# A minibinder against 16S rRNA aminocarboxypropyltransferase

The binder covered a patch of helix and loops on 16S rRNA aminocarboxypropyltransferase, where aromatic and aliphatic side chains lay among positively charged ones. All structures and outcomes here were predicted computationally, and none was tested by experiment.

Target sequence: MTSSNFAKESSNLFCLHYNQCDPKKCTSLKLNKLNLLKIIKSIRGNFKKSIILTPFALQEIKIDDRGKLTKYGLIVIDCSWKNILRLKMSNFEYPRKLPPLIAANPTNYGKWEKLSSVEALAAALYITNYSNQANLILSKFSWGTQFKKLNKFEKKE

Starting binder, 83 residues: DDEDDKELKKNIVELLKMYAENYDSGSYEQIAAMLVEVIIELFKDDKDKTDKAKKVYDKFKKKGFSKESFKEFSDKLIKILNQ

Predicted starting complex, target first:
């Protein structure tokens, strides 16, 4: 395997973080400490062209979004739904929602749409065929394999 | 923050209208549930508004969400938001 092939197998991951979670429980902060995700303070400039995960987007993320992930990366917003709605959706070119998925994180196990940041990122990466990267970030969490199994990403076509 | 809450109400109204106009948005029930949860949190100290929002959601959940019923649902929630 060469470094150039490996570089094509991943998307840049970003989190808009509001510092409102318990740092010990925040999956985006753990990924940042492991150098698997960068924290950003605002969505400006080229970040407006990134795929931005929000449950309030009209369009589901699809495999066709892979090119945008490659070029501009993937942003998760790590805050409450209320704070997500304070952001003006029209400011973003590619807001995307996830299909219905079941949380595996300990706080929200079995609940719909209560995904941690790492679960949301992994789902988007699976859907856009960045499966090795999705596996990598989930592997940093003891419940990560459960998320993959609960949502049948291991059997994905 | 009252100013932040005013902008949040505006964004919720805009989103409700956007979903009512777009057929391709997927699950109307899922979006309705999430917006009602935010509305209940926004008005947590106003039992009348939170009870009204819950009753509106329950009515339309039983009726079933469609493009047509989501438009009616949206209009009722916007009325609550603007009281």

The binder's first helix ran past target K82, L85 and R86 toward the loop carrying F56 and L58. Its second helix covered target P55, F56, W81 and L85. Each design was made from the best design so far, and its substitutions were carried forward only if the prediction improved.

## The charged rim

The first design combined D5G and E41I. Binder D5 had formed a salt bridge with target R86, and E41 had rested against target K82. The pair was predicted to destabilize the complex. G5 made no steady contact, I41 lay against target W81, and the pose shifted. Binder D4 picked up salt bridges to target K82 and R86, while L8 lost target L85 and R86. The new charge pairs apparently did not make up for the lost contacts.

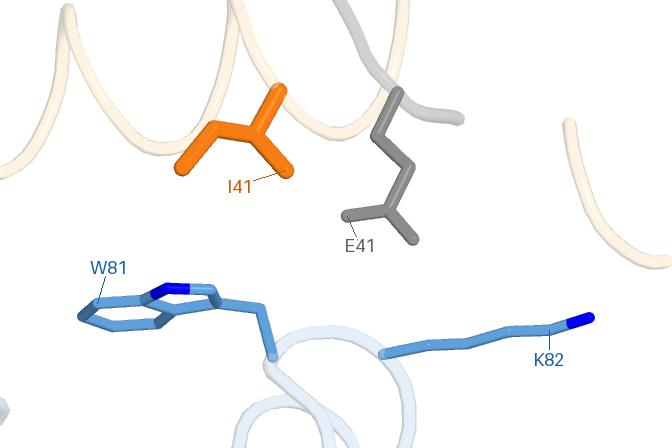
Binder E41I beside target W81 and K82, with the old side chain in gray, the new one in orange and target residues in blue. Here and below, any dashes link polar atoms that lie close in one sampled model; a bond that most other predictions lack is treated as absent in the text.

E14D shortened a first-helix side chain that had only grazed target K88. It was predicted to be neutral and was not kept. D14 had no lasting contact, suggesting that the original one contributed little.

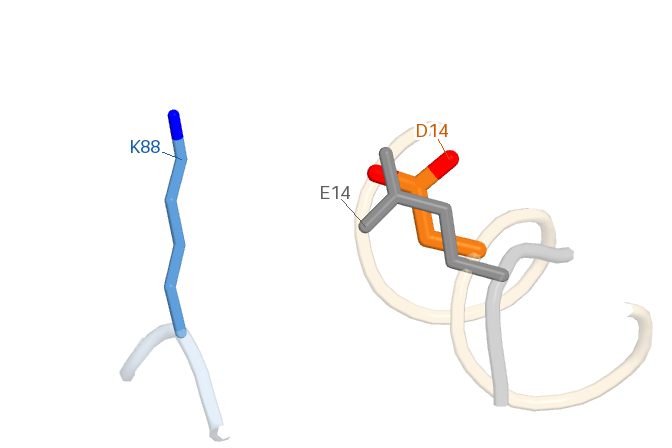
Binder E14D near target K88.

## The hydrophobic center and its neighbors

I31V and M34D changed the second helix, where I31 had brushed target P55 and M34 had nestled against target P55, F56 and W81. The modelled interaction got weaker, and the binder could not be placed with confidence. Burying a carboxylate among nonpolar rings was the likelier cause, although I31V was not tested alone.

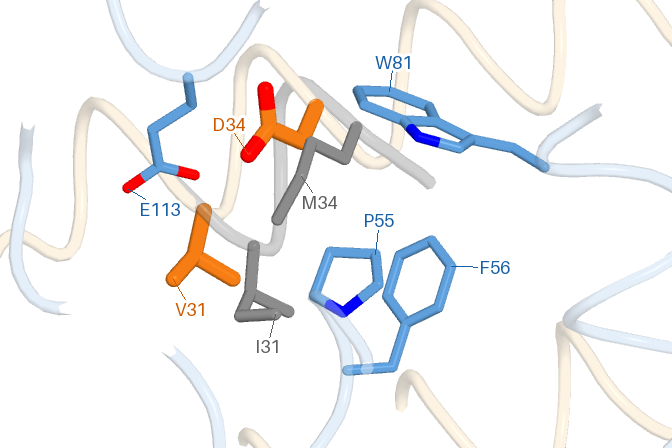
Binder M34D and I31V with target P55, F56, W81 and E113.

Next came L8E with N22M. Binder L8 had lain against target K82, L85 and R86, and N22 against target L58. This design was expected to be a far weaker binder and had no reliable pose. Despite the positive charges nearby, glutamate may have been a poor partner for L85 and the nonpolar stems of K82 and R86. The share due to N22M was unknown.

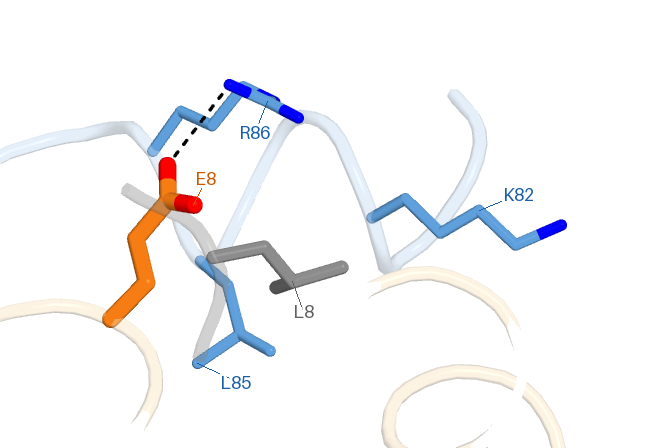
Binder L8E among target K82, L85 and R86.

N11D was paired with E37P. Binder N11 had hydrogen-bonded to the backbone of target L85 and R86, while E37 had touched target W81 and formed a salt bridge with K114. The substitutions were predicted to be strongly deleterious, leaving the binder's position uncertain. Aspartate lacks asparagine's hydrogen-bond donor and proline disrupts helices, so either could have been responsible.

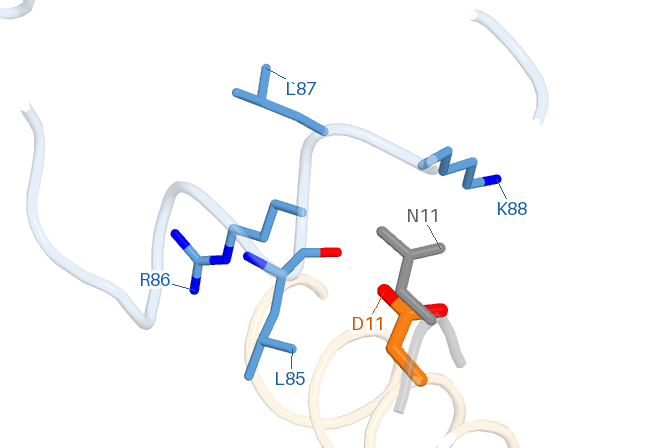
Binder N11D beside target L85, R86, L87 and K88.

L8M and L35Q replaced two leucines that shared target L85. Binder L8 had also touched target K82 and R86, and L35 target F56. The modelled interaction became much weaker, and no dependable arrangement emerged. Methionine is a mild replacement for leucine, which made the polar glutamine in the hydrophobic center the stronger suspect.

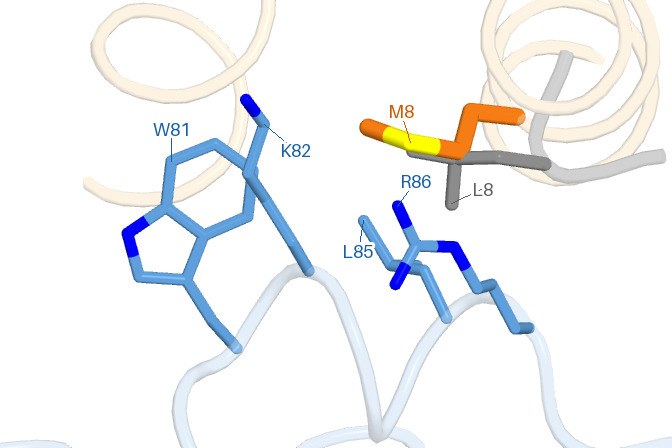
Binder L8M with target W81, K82, L85 and R86.

## The target loop around F56 and L58

E14Q and Y19A came together. Binder E14 had skimmed target K88, whereas Y19 had leaned on target F56 and L58 and hydrogen-bonded to the backbone of F56 and A57. The design was expected to be a weaker binder. Neither new residue held a contact, though binder Y23 now reached target L58 and K97, and binder K10 no longer sat near the like charge of target K88. Since position 14 had tolerated aspartate, losing the ring probably mattered more.

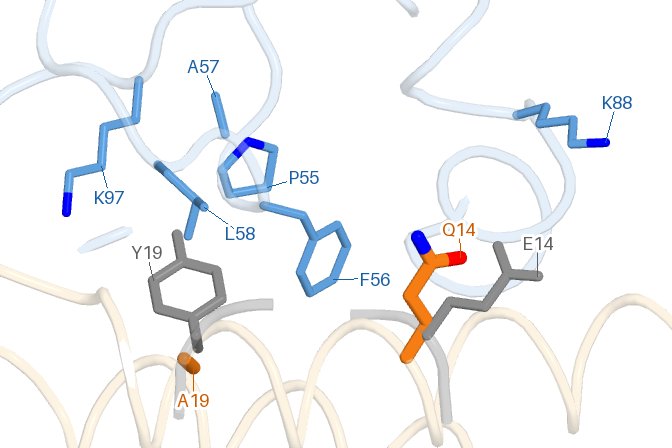
Binder Y19A and E14Q with target F56, A57, L58 and K88.

Y19F removed only the hydroxyl from the tyrosine that had bonded to this loop's backbone. The modelled interaction was essentially unchanged, so the starting binder remained the best design so far. F19 still lay against target F56 and L58 without the hydrogen bonds, and binder E41 lost touch with target K82. The ring therefore seemed more important than its hydroxyl.

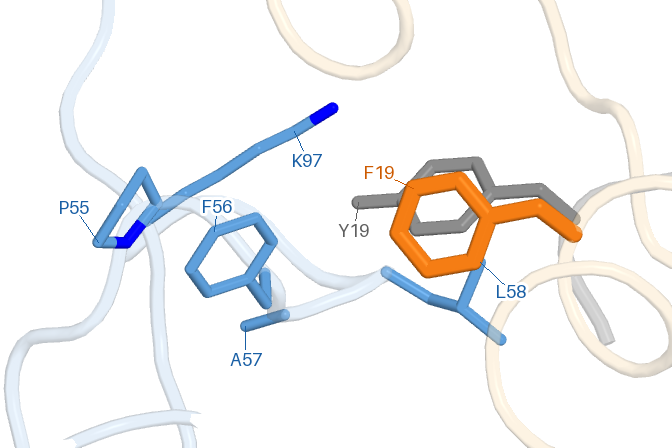
Binder Y19F against target P55, F56, A57 and L58.

## The first helix over target L85

L8F enlarged the residue covering target K82, L85 and R86, while S25A replaced a serine whose backbone had hydrogen-bonded to target K97. Together they were predicted to be deleterious. F8 kept the leucine's partners, but A25 only grazed K97. Binder D4 traded its backbone hydrogen bond to target R86 for the salt bridge that D5 lost, and Q30 left target E113. Either the added bulk or the lost bond to K97 could have contributed.

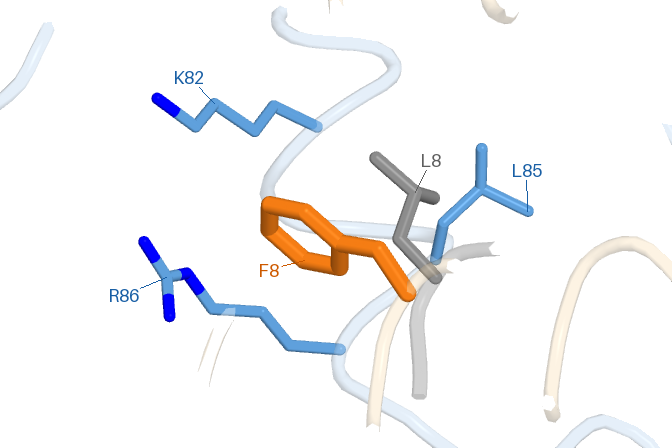
Binder L8F among target K82, L85 and R86.

L8W alone put a still larger ring in place of the leucine on target K82, L85 and R86. It was predicted to destabilize the complex, and the pose became unreliable. This isolated position 8 and suggested that hydrophobicity was not enough there without a fitting size and shape.

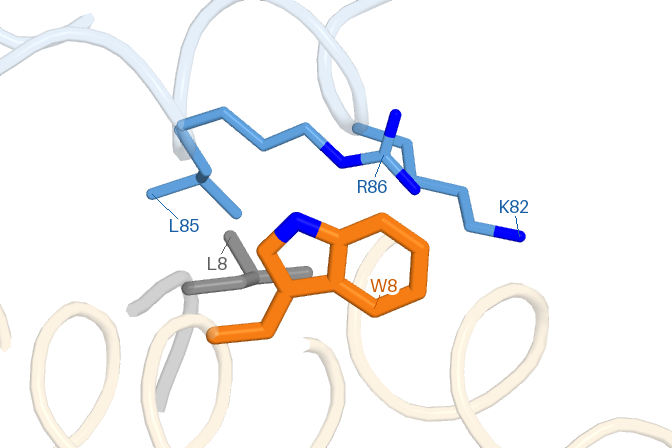
Binder L8W beside target K82, L85 and R86.

Another design joined L8E, at that same site, with L15Y, which replaced a binder leucine resting on target F56. The modelled interaction weakened, with no trustworthy placement of the binder. Lost nonpolar contact at position 8 would fit both glutamate designs, though tyrosine may also have crowded F56.

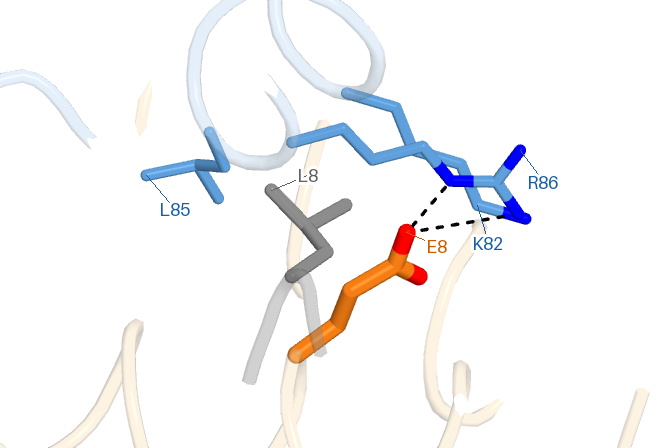
Binder L8E with target K82, L85 and R86.

## The turn between the helices and the face beside it

Y23G removed a side chain from the binder's connecting loop, where the tyrosine had made no steady target contact. It was predicted to be beneficial, and this became the best design so far. G23 only brushed target L58, so the contacts did not explain the gain. Glycine may have allowed a more comfortable turn.

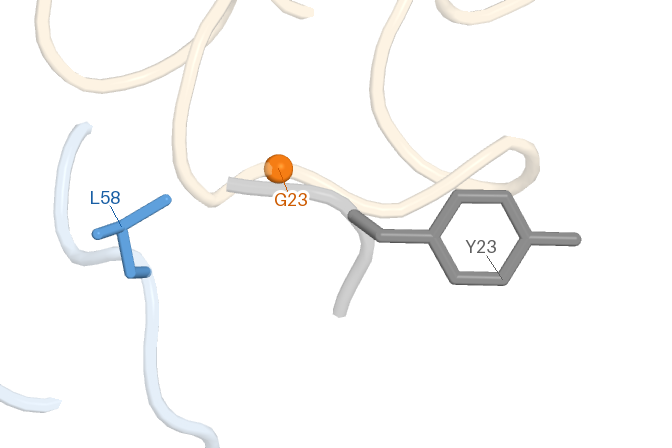
Binder Y23G near target L58, with the old binder laid onto the new pose.

With G23 in place, Y19A was combined with M34F. Binder Y19 had engaged target F56, A57 and L58, and M34 had contacted target P55, F56 and W81. The pair was predicted to destabilize the complex severely, and no pose could be trusted. The loss was larger than in the earlier Y19A design, hinting that a rigid ring fitted poorly at position 34, although the backgrounds differed.

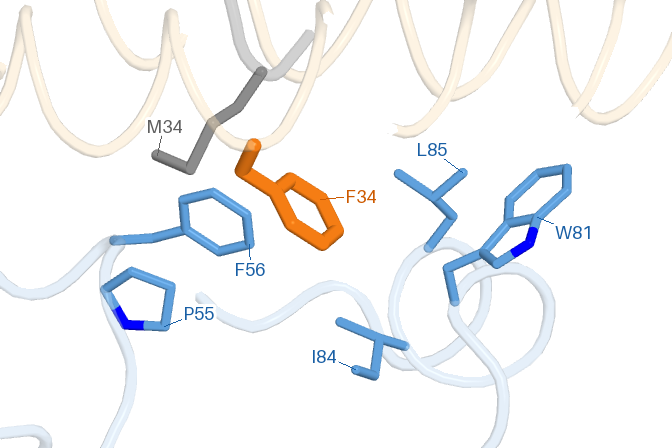
Binder M34F among target P55, F56, W81, I84 and L85.

M34I by itself put a branched side chain where methionine had met target P55, F56 and W81. A weaker binder was expected. I34 kept those partners, and binder D24 and S27 gained polar contacts with target K97. However, binder N11 and Y19 lost hydrogen bonds to the backbone of target R86 and F56, respectively, and E37 came off target W81. Methionine's flexible chain probably let the surrounding interface seat better.

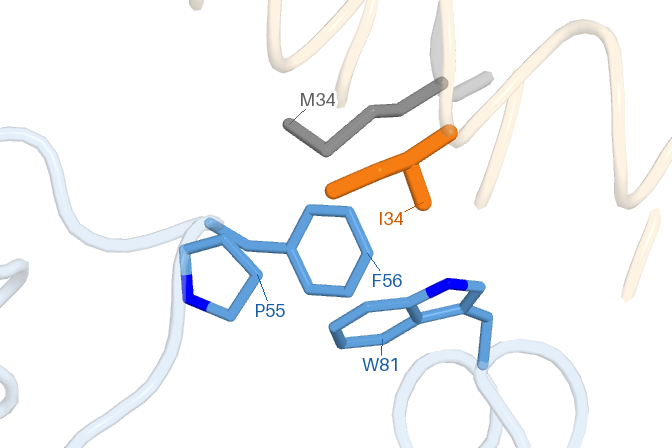
Binder M34I against target P55, F56 and W81.

Y19H and S27Y changed the tyrosine on target F56, A57 and L58 and a second-helix serine that had scarcely reached target K97. They were predicted to stabilize the complex, and both were carried forward. H19 retained contact with L58 and a hydrogen bond to the F56 backbone, although binder I31 lost contact with F56. Y27 hydrogen-bonded to target E60 and lay against K97 and P100. That wider footprint plausibly helped, but neither substitution was tested alone.

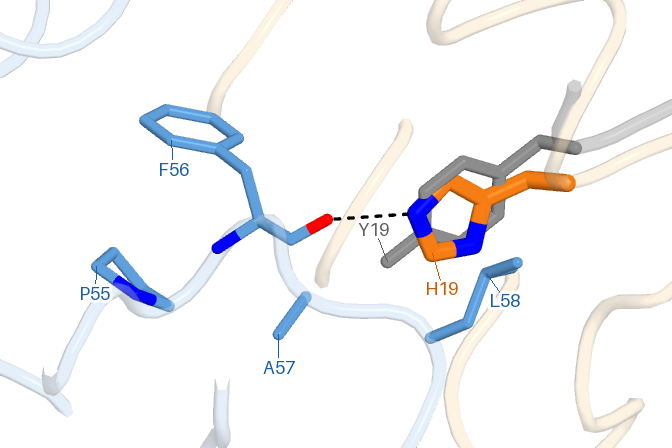
Binder Y19H beside target P55, F56, A57 and L58.

## The flanks of target W81 and F56

E37Q and E41K replaced second-helix glutamates that had rested on target W81 and K82, respectively. The combination was predicted to be deleterious and was dropped. Q37 held no contact, and K41 lay against W81. Binder I12 gained target L85, while L8 lost target R86, whose salt bridge passed from binder D5 to D4. A more positive helix may have been unwelcome near target K82 and K114.

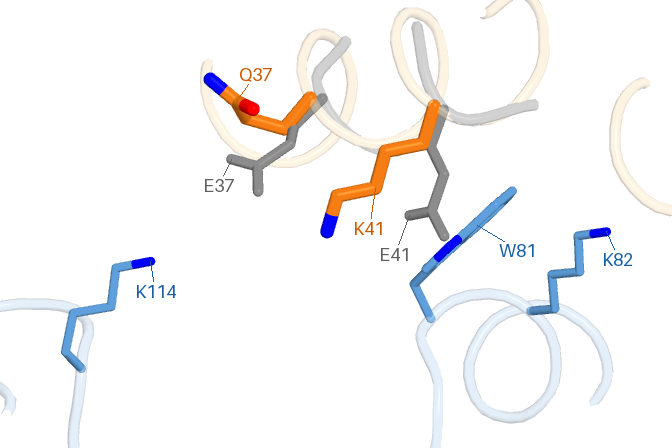
Binder E41K and E37Q with target W81, K82 and K114.

L15V was paired with G26K. In the best design so far, L15 had touched target F56 and L85, while G26 had no regular partner. The modelled interaction got stronger, and both were kept. V15 retained only F56, and K26 lightly touched target E60. Binder N11 gained contact with target K88, and E14 hydrogen-bonded to target S90. The smaller valine may have let the first helix settle, or lysine may have complemented E60; their effects could not be separated.

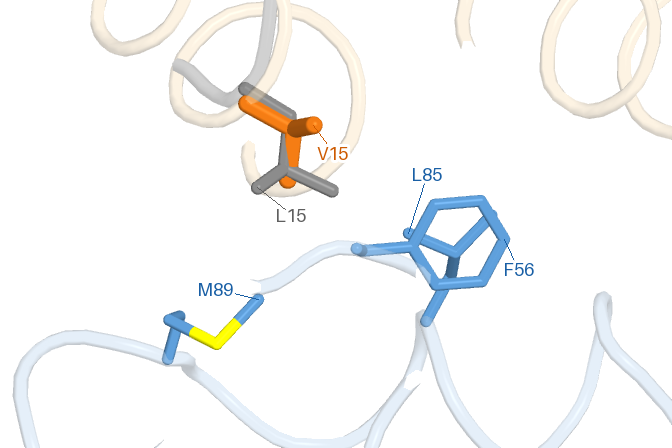
Binder L15V with target F56, L85 and M89.

## The whole interface

The best design overall carried L15V, Y19H, Y23G, G26K and S27Y. It was expected to be a far stronger binder than the starting design, and its interface was predicted with confidence.

Final sequence: DDEDDKELKKNIVEVLKMHAENGDSKYYEQIAAMLVEVIIELFKDDKDKTDKAKKVYDKFKKKGFSKESFKEFSDKLIKILNQ

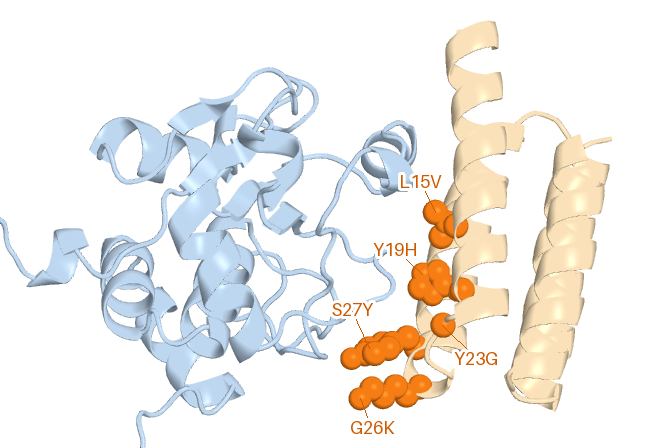
The whole final complex, with the target in pale blue, the binder in pale orange and side chains that differ from the start as orange spheres.

The predictions favored an aliphatic center on the binder, with L8, V15, M34, L35 and V38 covering the patch around target F56, W81 and L85. No replacement tried at L8 or M34 gave a better design. Position 19 suited a ring against target L58, whether tyrosine, phenylalanine or, alongside Y27, histidine.

Around that center, they favored keeping binder N11 on the target backbone and acids at positions 5, 37 and 41 near the basic rim. Glycine was preferred to tyrosine in the turn at position 23, the only gain traced to a single substitution. Binder Y27, reaching target E60, K97 and P100, belonged to a favorable pair, as did V15 with K26.

The clearest things to avoid were tryptophan at binder position 8 and isoleucine at 34. Paired substitutions also argued, less directly, against charged or polar residues in the center, alanine at 19, proline within the second helix and added positive charge facing target K82.